The target is a helix-turn-helix domain protein from Pseudodesulfovibrio.

Target sequence: MTEIKPLSIIGEENVSKLFGDYIRSKREALRENDPEYSIRKVAQRIGIHHSYLSKIERGEPASLSEKKMVALAEELGDNPELLMAMCGKVSESVRRAVFQDPEWVIEMLNQIKNGREVAED

Starting binder: GPKKTKAELLKELEEKLMALFDKYLKDHIIELNKYMIKKTKAERKGKSEEKLKKIKADYKRKAAKVLNKFLLKDVAEVDKYEEKVANL

Modelled complex:
Amino acid sequence: MTEIKPLSIIGEENVSKLFGDYIRSKREALRENDPEYSIRKVAQRIGIHHSYLSKIERGEPASLSEKKMVALAEELGDNPELLMAMCGKVSESVRRAVFQDPEWVIEMLNQIKNGREVAED
Amino acid sequence: GPKKTKAELLKELEEKLMALFDKYLKDHIIELNKYMIKKTKAERKGKSEEKLKKIKADYKRKAAKVLNKFLLKDVAEVDKYEEKVANL
Repeated sequence: MTEIKPLSIIGEENVSKLFGDYIRSKREALRENDPEYSIRKVAQRIGIHHSYLSKIERGEPASLSEKKMVALAEELGDNPELLMAMCGKVSESVRRAVFQDPEWVIEMLNQIKNGREVAED
Repeated sequence: GPKKTKAELLKELEEKLMALFDKYLKDHIIELNKYMIKKTKAERKGKSEEKLKKIKADYKRKAAKVLNKFLLKDVAEVDKYEEKVANL
């Protein structure tokens, strides 16, 4: 019942639309050479109803479990982490690793600042 | 008066950097999706390897711009934080 905000999530309409466009485009490209890539057969193999996969492809906001997302990525021949990133799903461990040490982050950004200081008059 | 501690200022900076990071992720993911769509379409049409390289190079350039914008905003927030700490 507790929703995870994904971007963490970018269940934002722009991302959902683009993600759906990609999924449909990739699946249809595979289908050109293999009829096993119809919506119904792909949905069956990843364990969801075909109407739900159709909703995803149309860009309607939809949530897939991490397990289902991994299965979809494998069906499309994609890296699962890449596909999860494309739908706006970033693991909390990745987010936490970026900010695990605020003093290190401050130091790194100060080095970037010093490297970019150029008096461009 | 109600002056904040260094620890409170650091926590505020963390919150601002997290918000900037979330914005960066959104902006990059949009560019990534656009790239993957263009790549898939080009592959389906049998476009040359030169065309595929140009599509990828365009994505890399756009992703670099998104990253640079984020980093510049991060630097600005760190500057504000350091100024506040110096006035404690």

All structures and outcomes here are computed predictions, and none is measured in a lab.

How does the binder fare with M36R and L71I, where M36 rests on the target's Y22, L82 and M86, and L71 on its I112? The mutant ranks worse, and the start is kept. No reliable complex emerges. Arginine's charge may suit the hydrophobic patch poorly, though either substitution could be responsible.

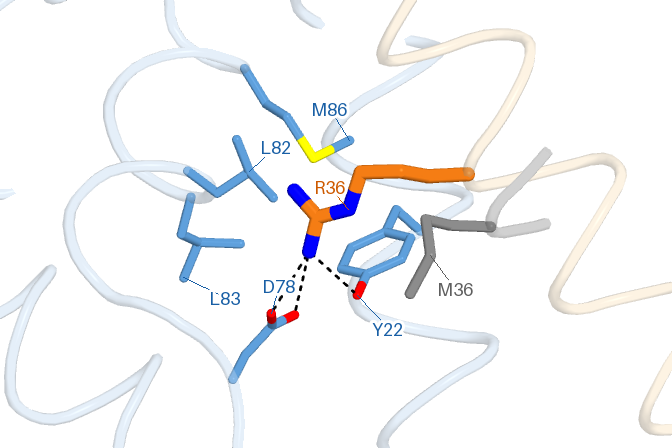
M36R, with the old side chain gray, the new one orange, and target Y22, L82 and M86 among the blue residues. Each close-up shows one of several predicted models, with close polar atoms joined by dashes; the discussion ignores those that don't recur across predictions.

Binder E14, in the first helix, only grazes target P102. What does E14M do? It brings a predicted loss and is dropped. The binder's placement is uncertain, so contacts offer no explanation.

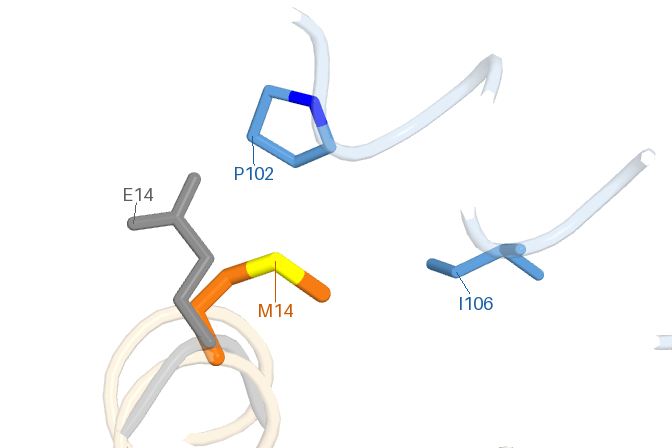
E14M beside target P102 and I106.

What about D74A, in the binder's second helix, where aspartate lies against target L109? This mutant ranks below the start, which stays in place. There is no dependable structure to show why.

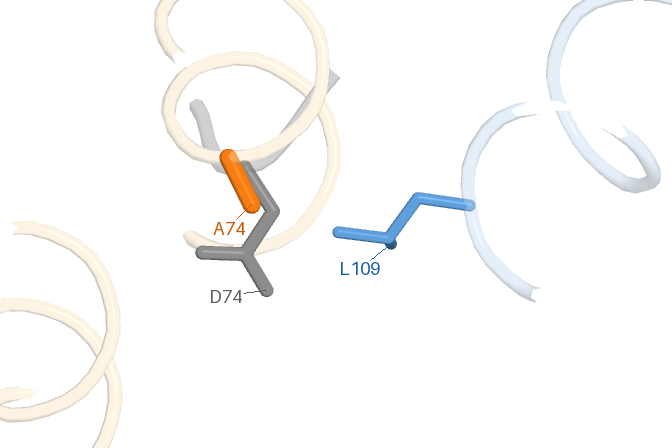
D74A beside target L109.

Binder M36 covers target Y22, L82 and M86, while binder E82 hydrogen-bonds to target N110 and forms a salt bridge with K113. What follows from M36I with E82N? The pair ranks worse and is set aside. Its docking is unresolved; altered packing, the lost charge or both may be the cause.

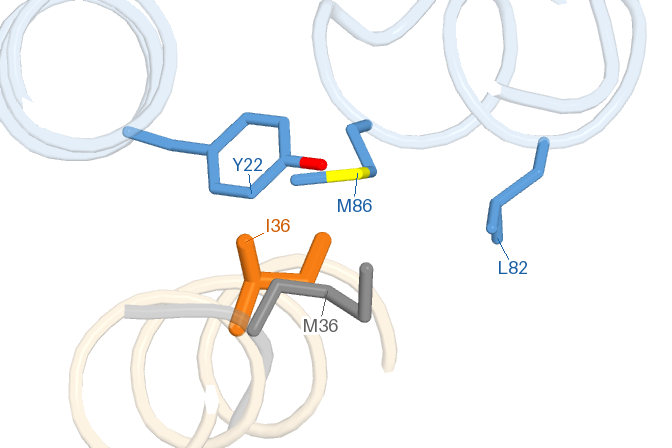
M36I overlaid on the earlier pose, with target Y22, L82 and M86.

How does F21K change things, given that this binder ring lies on target V98 and F99? The result is a predicted loss, leaving the start ahead. No clear binding mode appears, plausibly because charged lysine is a poor substitute for a ring on a nonpolar surface.

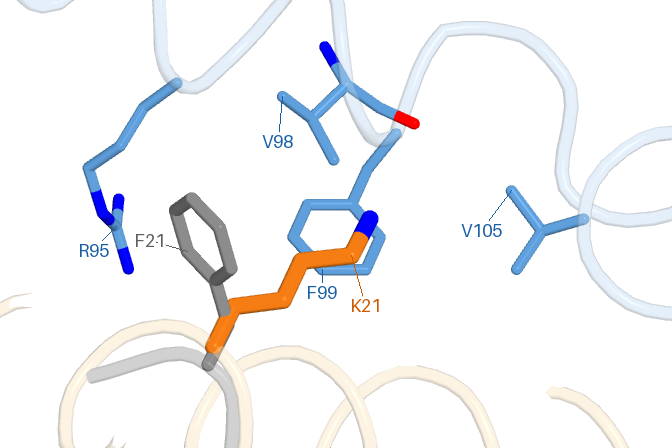
F21K overlaid on the earlier pose, with target R95, V98, F99 and V105.

Binder E14 and L72 just reach target P102 and R116, respectively. What happens with E14M and L72D together? The mutant ranks better and becomes the best design so far. M14 settles against target P102 and I106, and D72 forms a salt bridge with target R116. Since E14M alone loses ground, the new charge pair probably matters, by itself or together with the methionine.

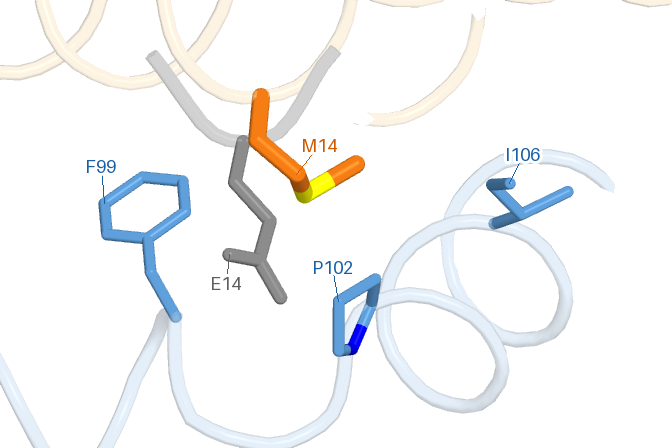
E14M among target F99, P102 and I106.

In that design, binder N68 brushes target R116 and binder V75 leans on target K113. What comes of adding N68L and V75I? A predicted gain follows, and both are carried forward. L68 remains peripheral, while I75 reaches target L109 as well as K113. Elsewhere, binder L25 gains target V90 and binder L17 loses L109. Fuller packing by isoleucine may help, but neither substitution is tested alone.

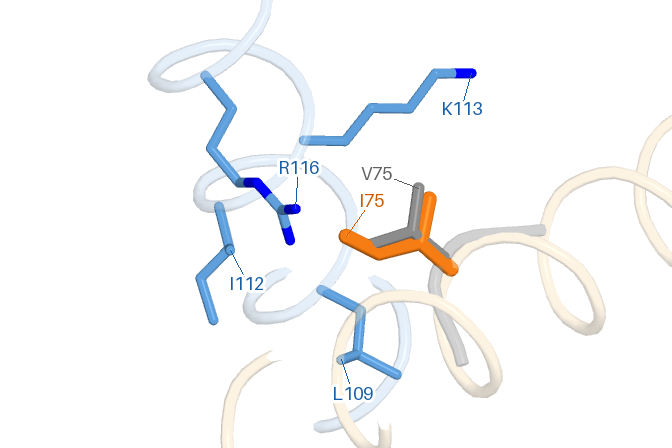
V75I among target L109, I112, K113 and R116.

Where do D22E and K34Y lead, when binder D22 makes a salt bridge with target R95 and binder K34 touches target L18? The mutant ranks far worse and is discarded. The binder shifts: E22 meets target V90 instead, Y34 skims target N14, and binder L17 and F21 leave target F99. Although binder E15 now pairs with R95, the rearrangement probably costs useful packing; either substitution could drive it.

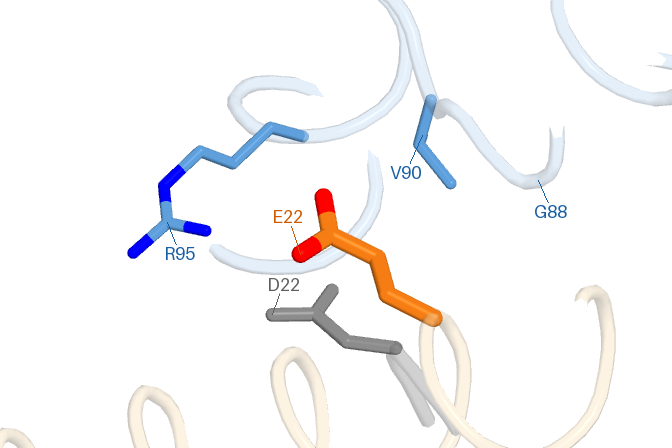
D22E with target G88, V90 and R95.

Binder F21 sits against target R95 and F99 in the best design so far. How does F21V compare? The predicted loss is large, so phenylalanine stays. The complex cannot be modelled with confidence. With lysine also losing here, the site seems to need bulk as well as nonpolar character.

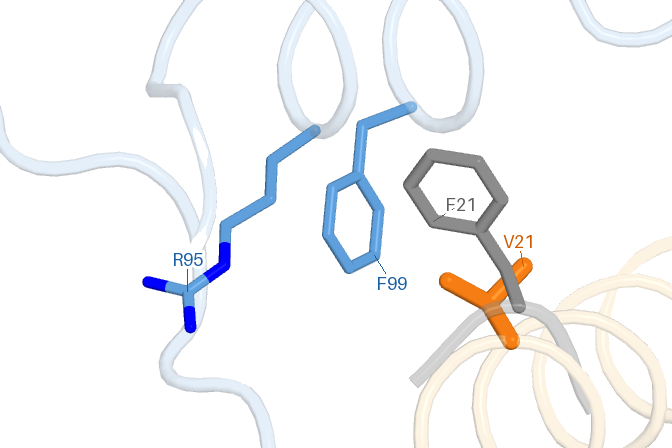
F21V beside target R95 and F99.

What is the effect of M36Y on a binder whose methionine nestles among target Y22, L82 and M86? It ranks worse and is not kept. In a shifted arrangement, Y36 meets target K17, L18 and D21, hydrogen-bonding to the last, while binder L32 loses target L82 and M86. The rigid ring probably cannot fit where flexible methionine does.

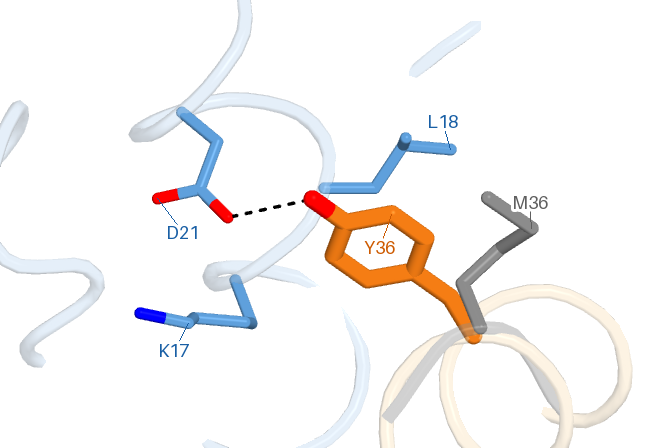
M36Y with target K17, L18 and D21, the old binder overlaid on the new pose.

Binder R44 lies along target E28, A29 and E32, forming a salt bridge with E32. What does R44K bring? It ranks far worse and is rejected. No trustworthy placement is found, leaving the loss unexplained, although keeping the positive charge is evidently not enough.

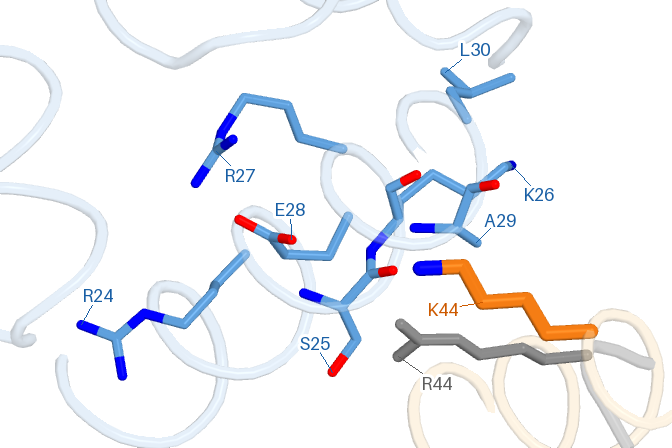
R44K overlaid on the earlier pose, with target S25, E28 and A29.

How do K26Y and I30F fare, with binder K26 forming a salt bridge to target E12 and binder I30 touching target V15 and L18? Together they give a predicted loss, and neither is retained. Y26 contacts target L7, I10, G11 and V15 and hydrogen-bonds to the G11 backbone; F30 meets target N14 and L18. These contacts may not repay the lost salt bridge and the move of a binder N33 hydrogen bond from target F19 to V15.

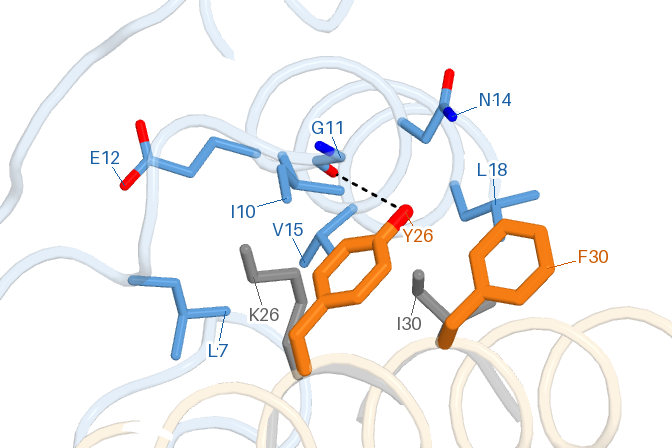
K26Y and I30F among target L7, I10, G11, E12, N14, V15 and L18.

Binder N33 tucks against target L18 and M86 and hydrogen-bonds to the backbone of F19 and M86. What results from N33R? The mutant ranks far below the best design so far. Its position on the target is uncertain, but arginine is probably too long to reproduce those close bonds.

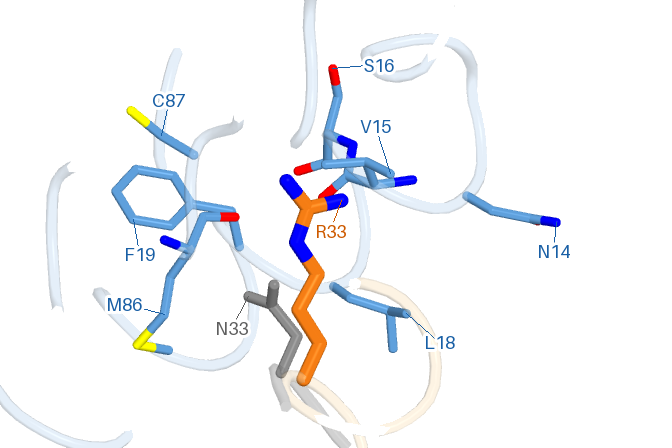
N33R overlaid on the earlier pose, with target V15, L18, F19 and M86.

What if I29W joins D74L, where binder I29 contacts target V15 and M86, and binder D74 contacts target L109? A large predicted loss rules out the pair. No convincing complex forms. Tryptophan may crowd its site, though its effect cannot be separated from leucine's.

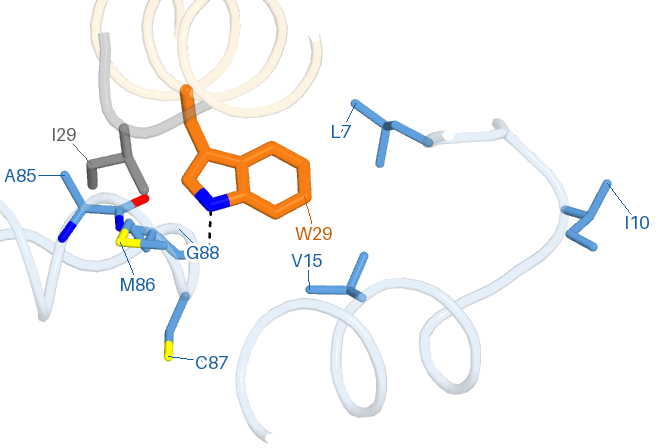
I29W among target L7, I10, V15 and M86.

And I29M with R44K, changing the binder's contact with target V15 and M86 and its salt bridge to target E32? This ranks far worse and is also dropped. The docking is unreliable. R44K alone gives a large loss, so little can be inferred about I29M.

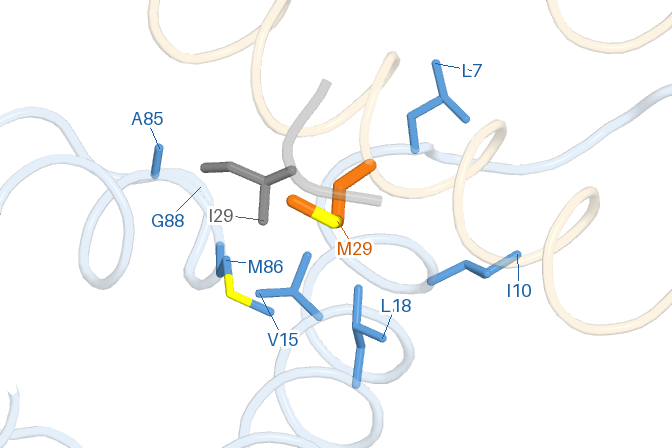
I29M among target I10, V15, L18 and M86.

How does R44A turn out, replacing the binder arginine that spans target E28, A29 and E32? It ranks better and is carried forward. A44 makes only glancing contact with target A29 and E32. The salt bridge appears dispensable, but the contacts do not explain why alanine gains where lysine loses.

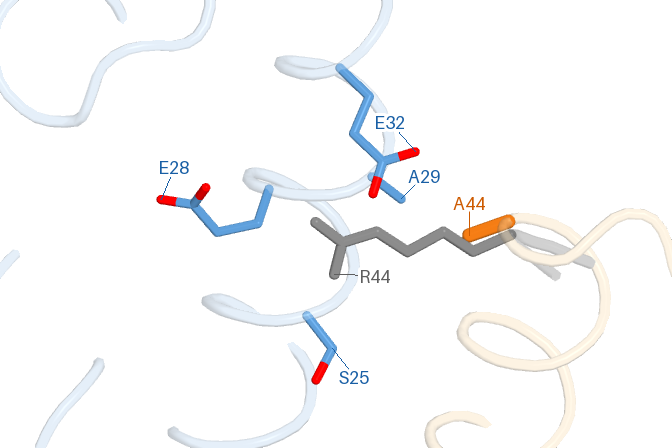
R44A with target S25, E28, A29 and E32.

Binder D74 still rests on target L109. What does D74A do in the best design so far? This time it yields a predicted gain and is kept. A74 holds the L109 contact, binder L17 regains L109, and binder F21 adds target V94. Removing a charge beside leucine may help, but the same substitution loses in the starting binder, so any benefit seems to depend on the other changes.

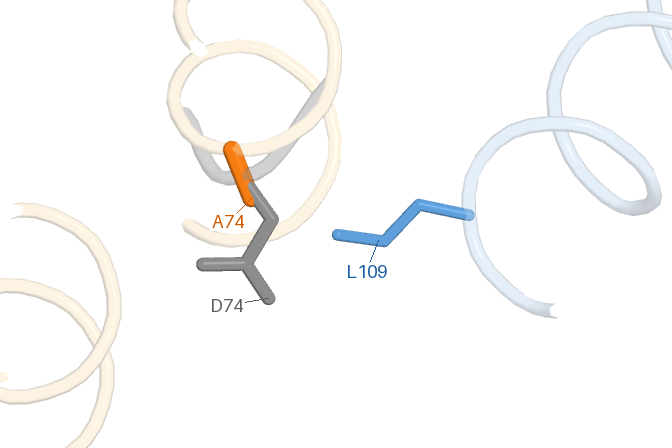
D74A next to target L109.

What happens with M36F and T40V, where binder M36 meets target Y22, L82 and M86, and binder T40 meets target S25 and K26? The predicted loss is large, and neither is adopted. No reliable arrangement emerges. A poorly fitting ring would agree with M36Y, though valine may contribute.

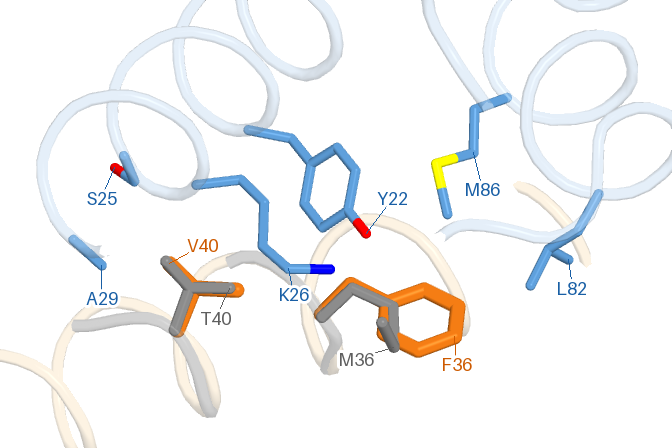
M36F and T40V with target Y22, S25, K26, L82 and M86.

The best design overall carries E14M, R44A, N68L, L72D, D74A and V75I. It ranks far better than the start, and its interface is predicted with confidence.

Final binder: GPKKTKAELLKELMEKLMALFDKYLKDHIIELNKYMIKKTKAEAKGKSEEKLKKIKADYKRKAAKVLLKFLDKAIAEVDKYEEKVANL

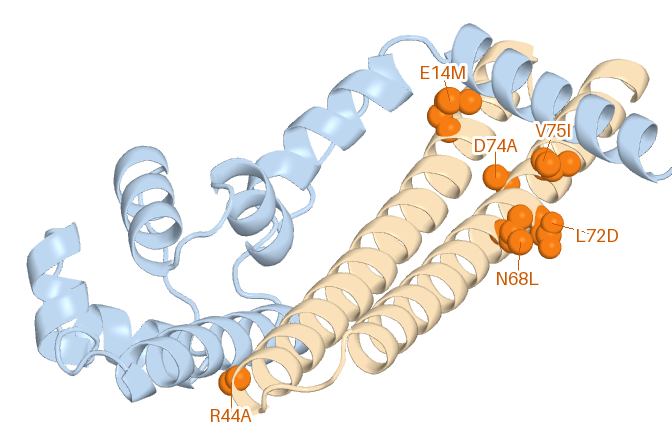
The final complex, with the target pale blue, the binder pale orange and side chains that differ from the start as orange spheres.

Against this target, the predictions favor a first binder helix with closely fitted nonpolar side chains: a large ring at F21 for target V98 and F99, flanked by M14, L17 and M18, and I29, L32 and flexible M36 around target M86. Short polar residues complete that face, with binder N33 bonding to the target's backbone and binder D22 pairing with target R95. At binder position 44, alanine ranks above both arginine and lysine.

On the second helix, they favor nonpolar A74 and I75 against target L109, the alanine only in the later background, and acidic D72 and D79 opposite target R116 and K113. Binder E82 adds a hydrogen bond to target N110.

The predictions disfavor lysine or valine at binder position 21, arginine at 33, tyrosine at 36 and lysine at 44. Other replacements of M36, and new rings at 26, 29, 30 or 34, also rank worse, though only in paired substitutions that leave the individual blame uncertain.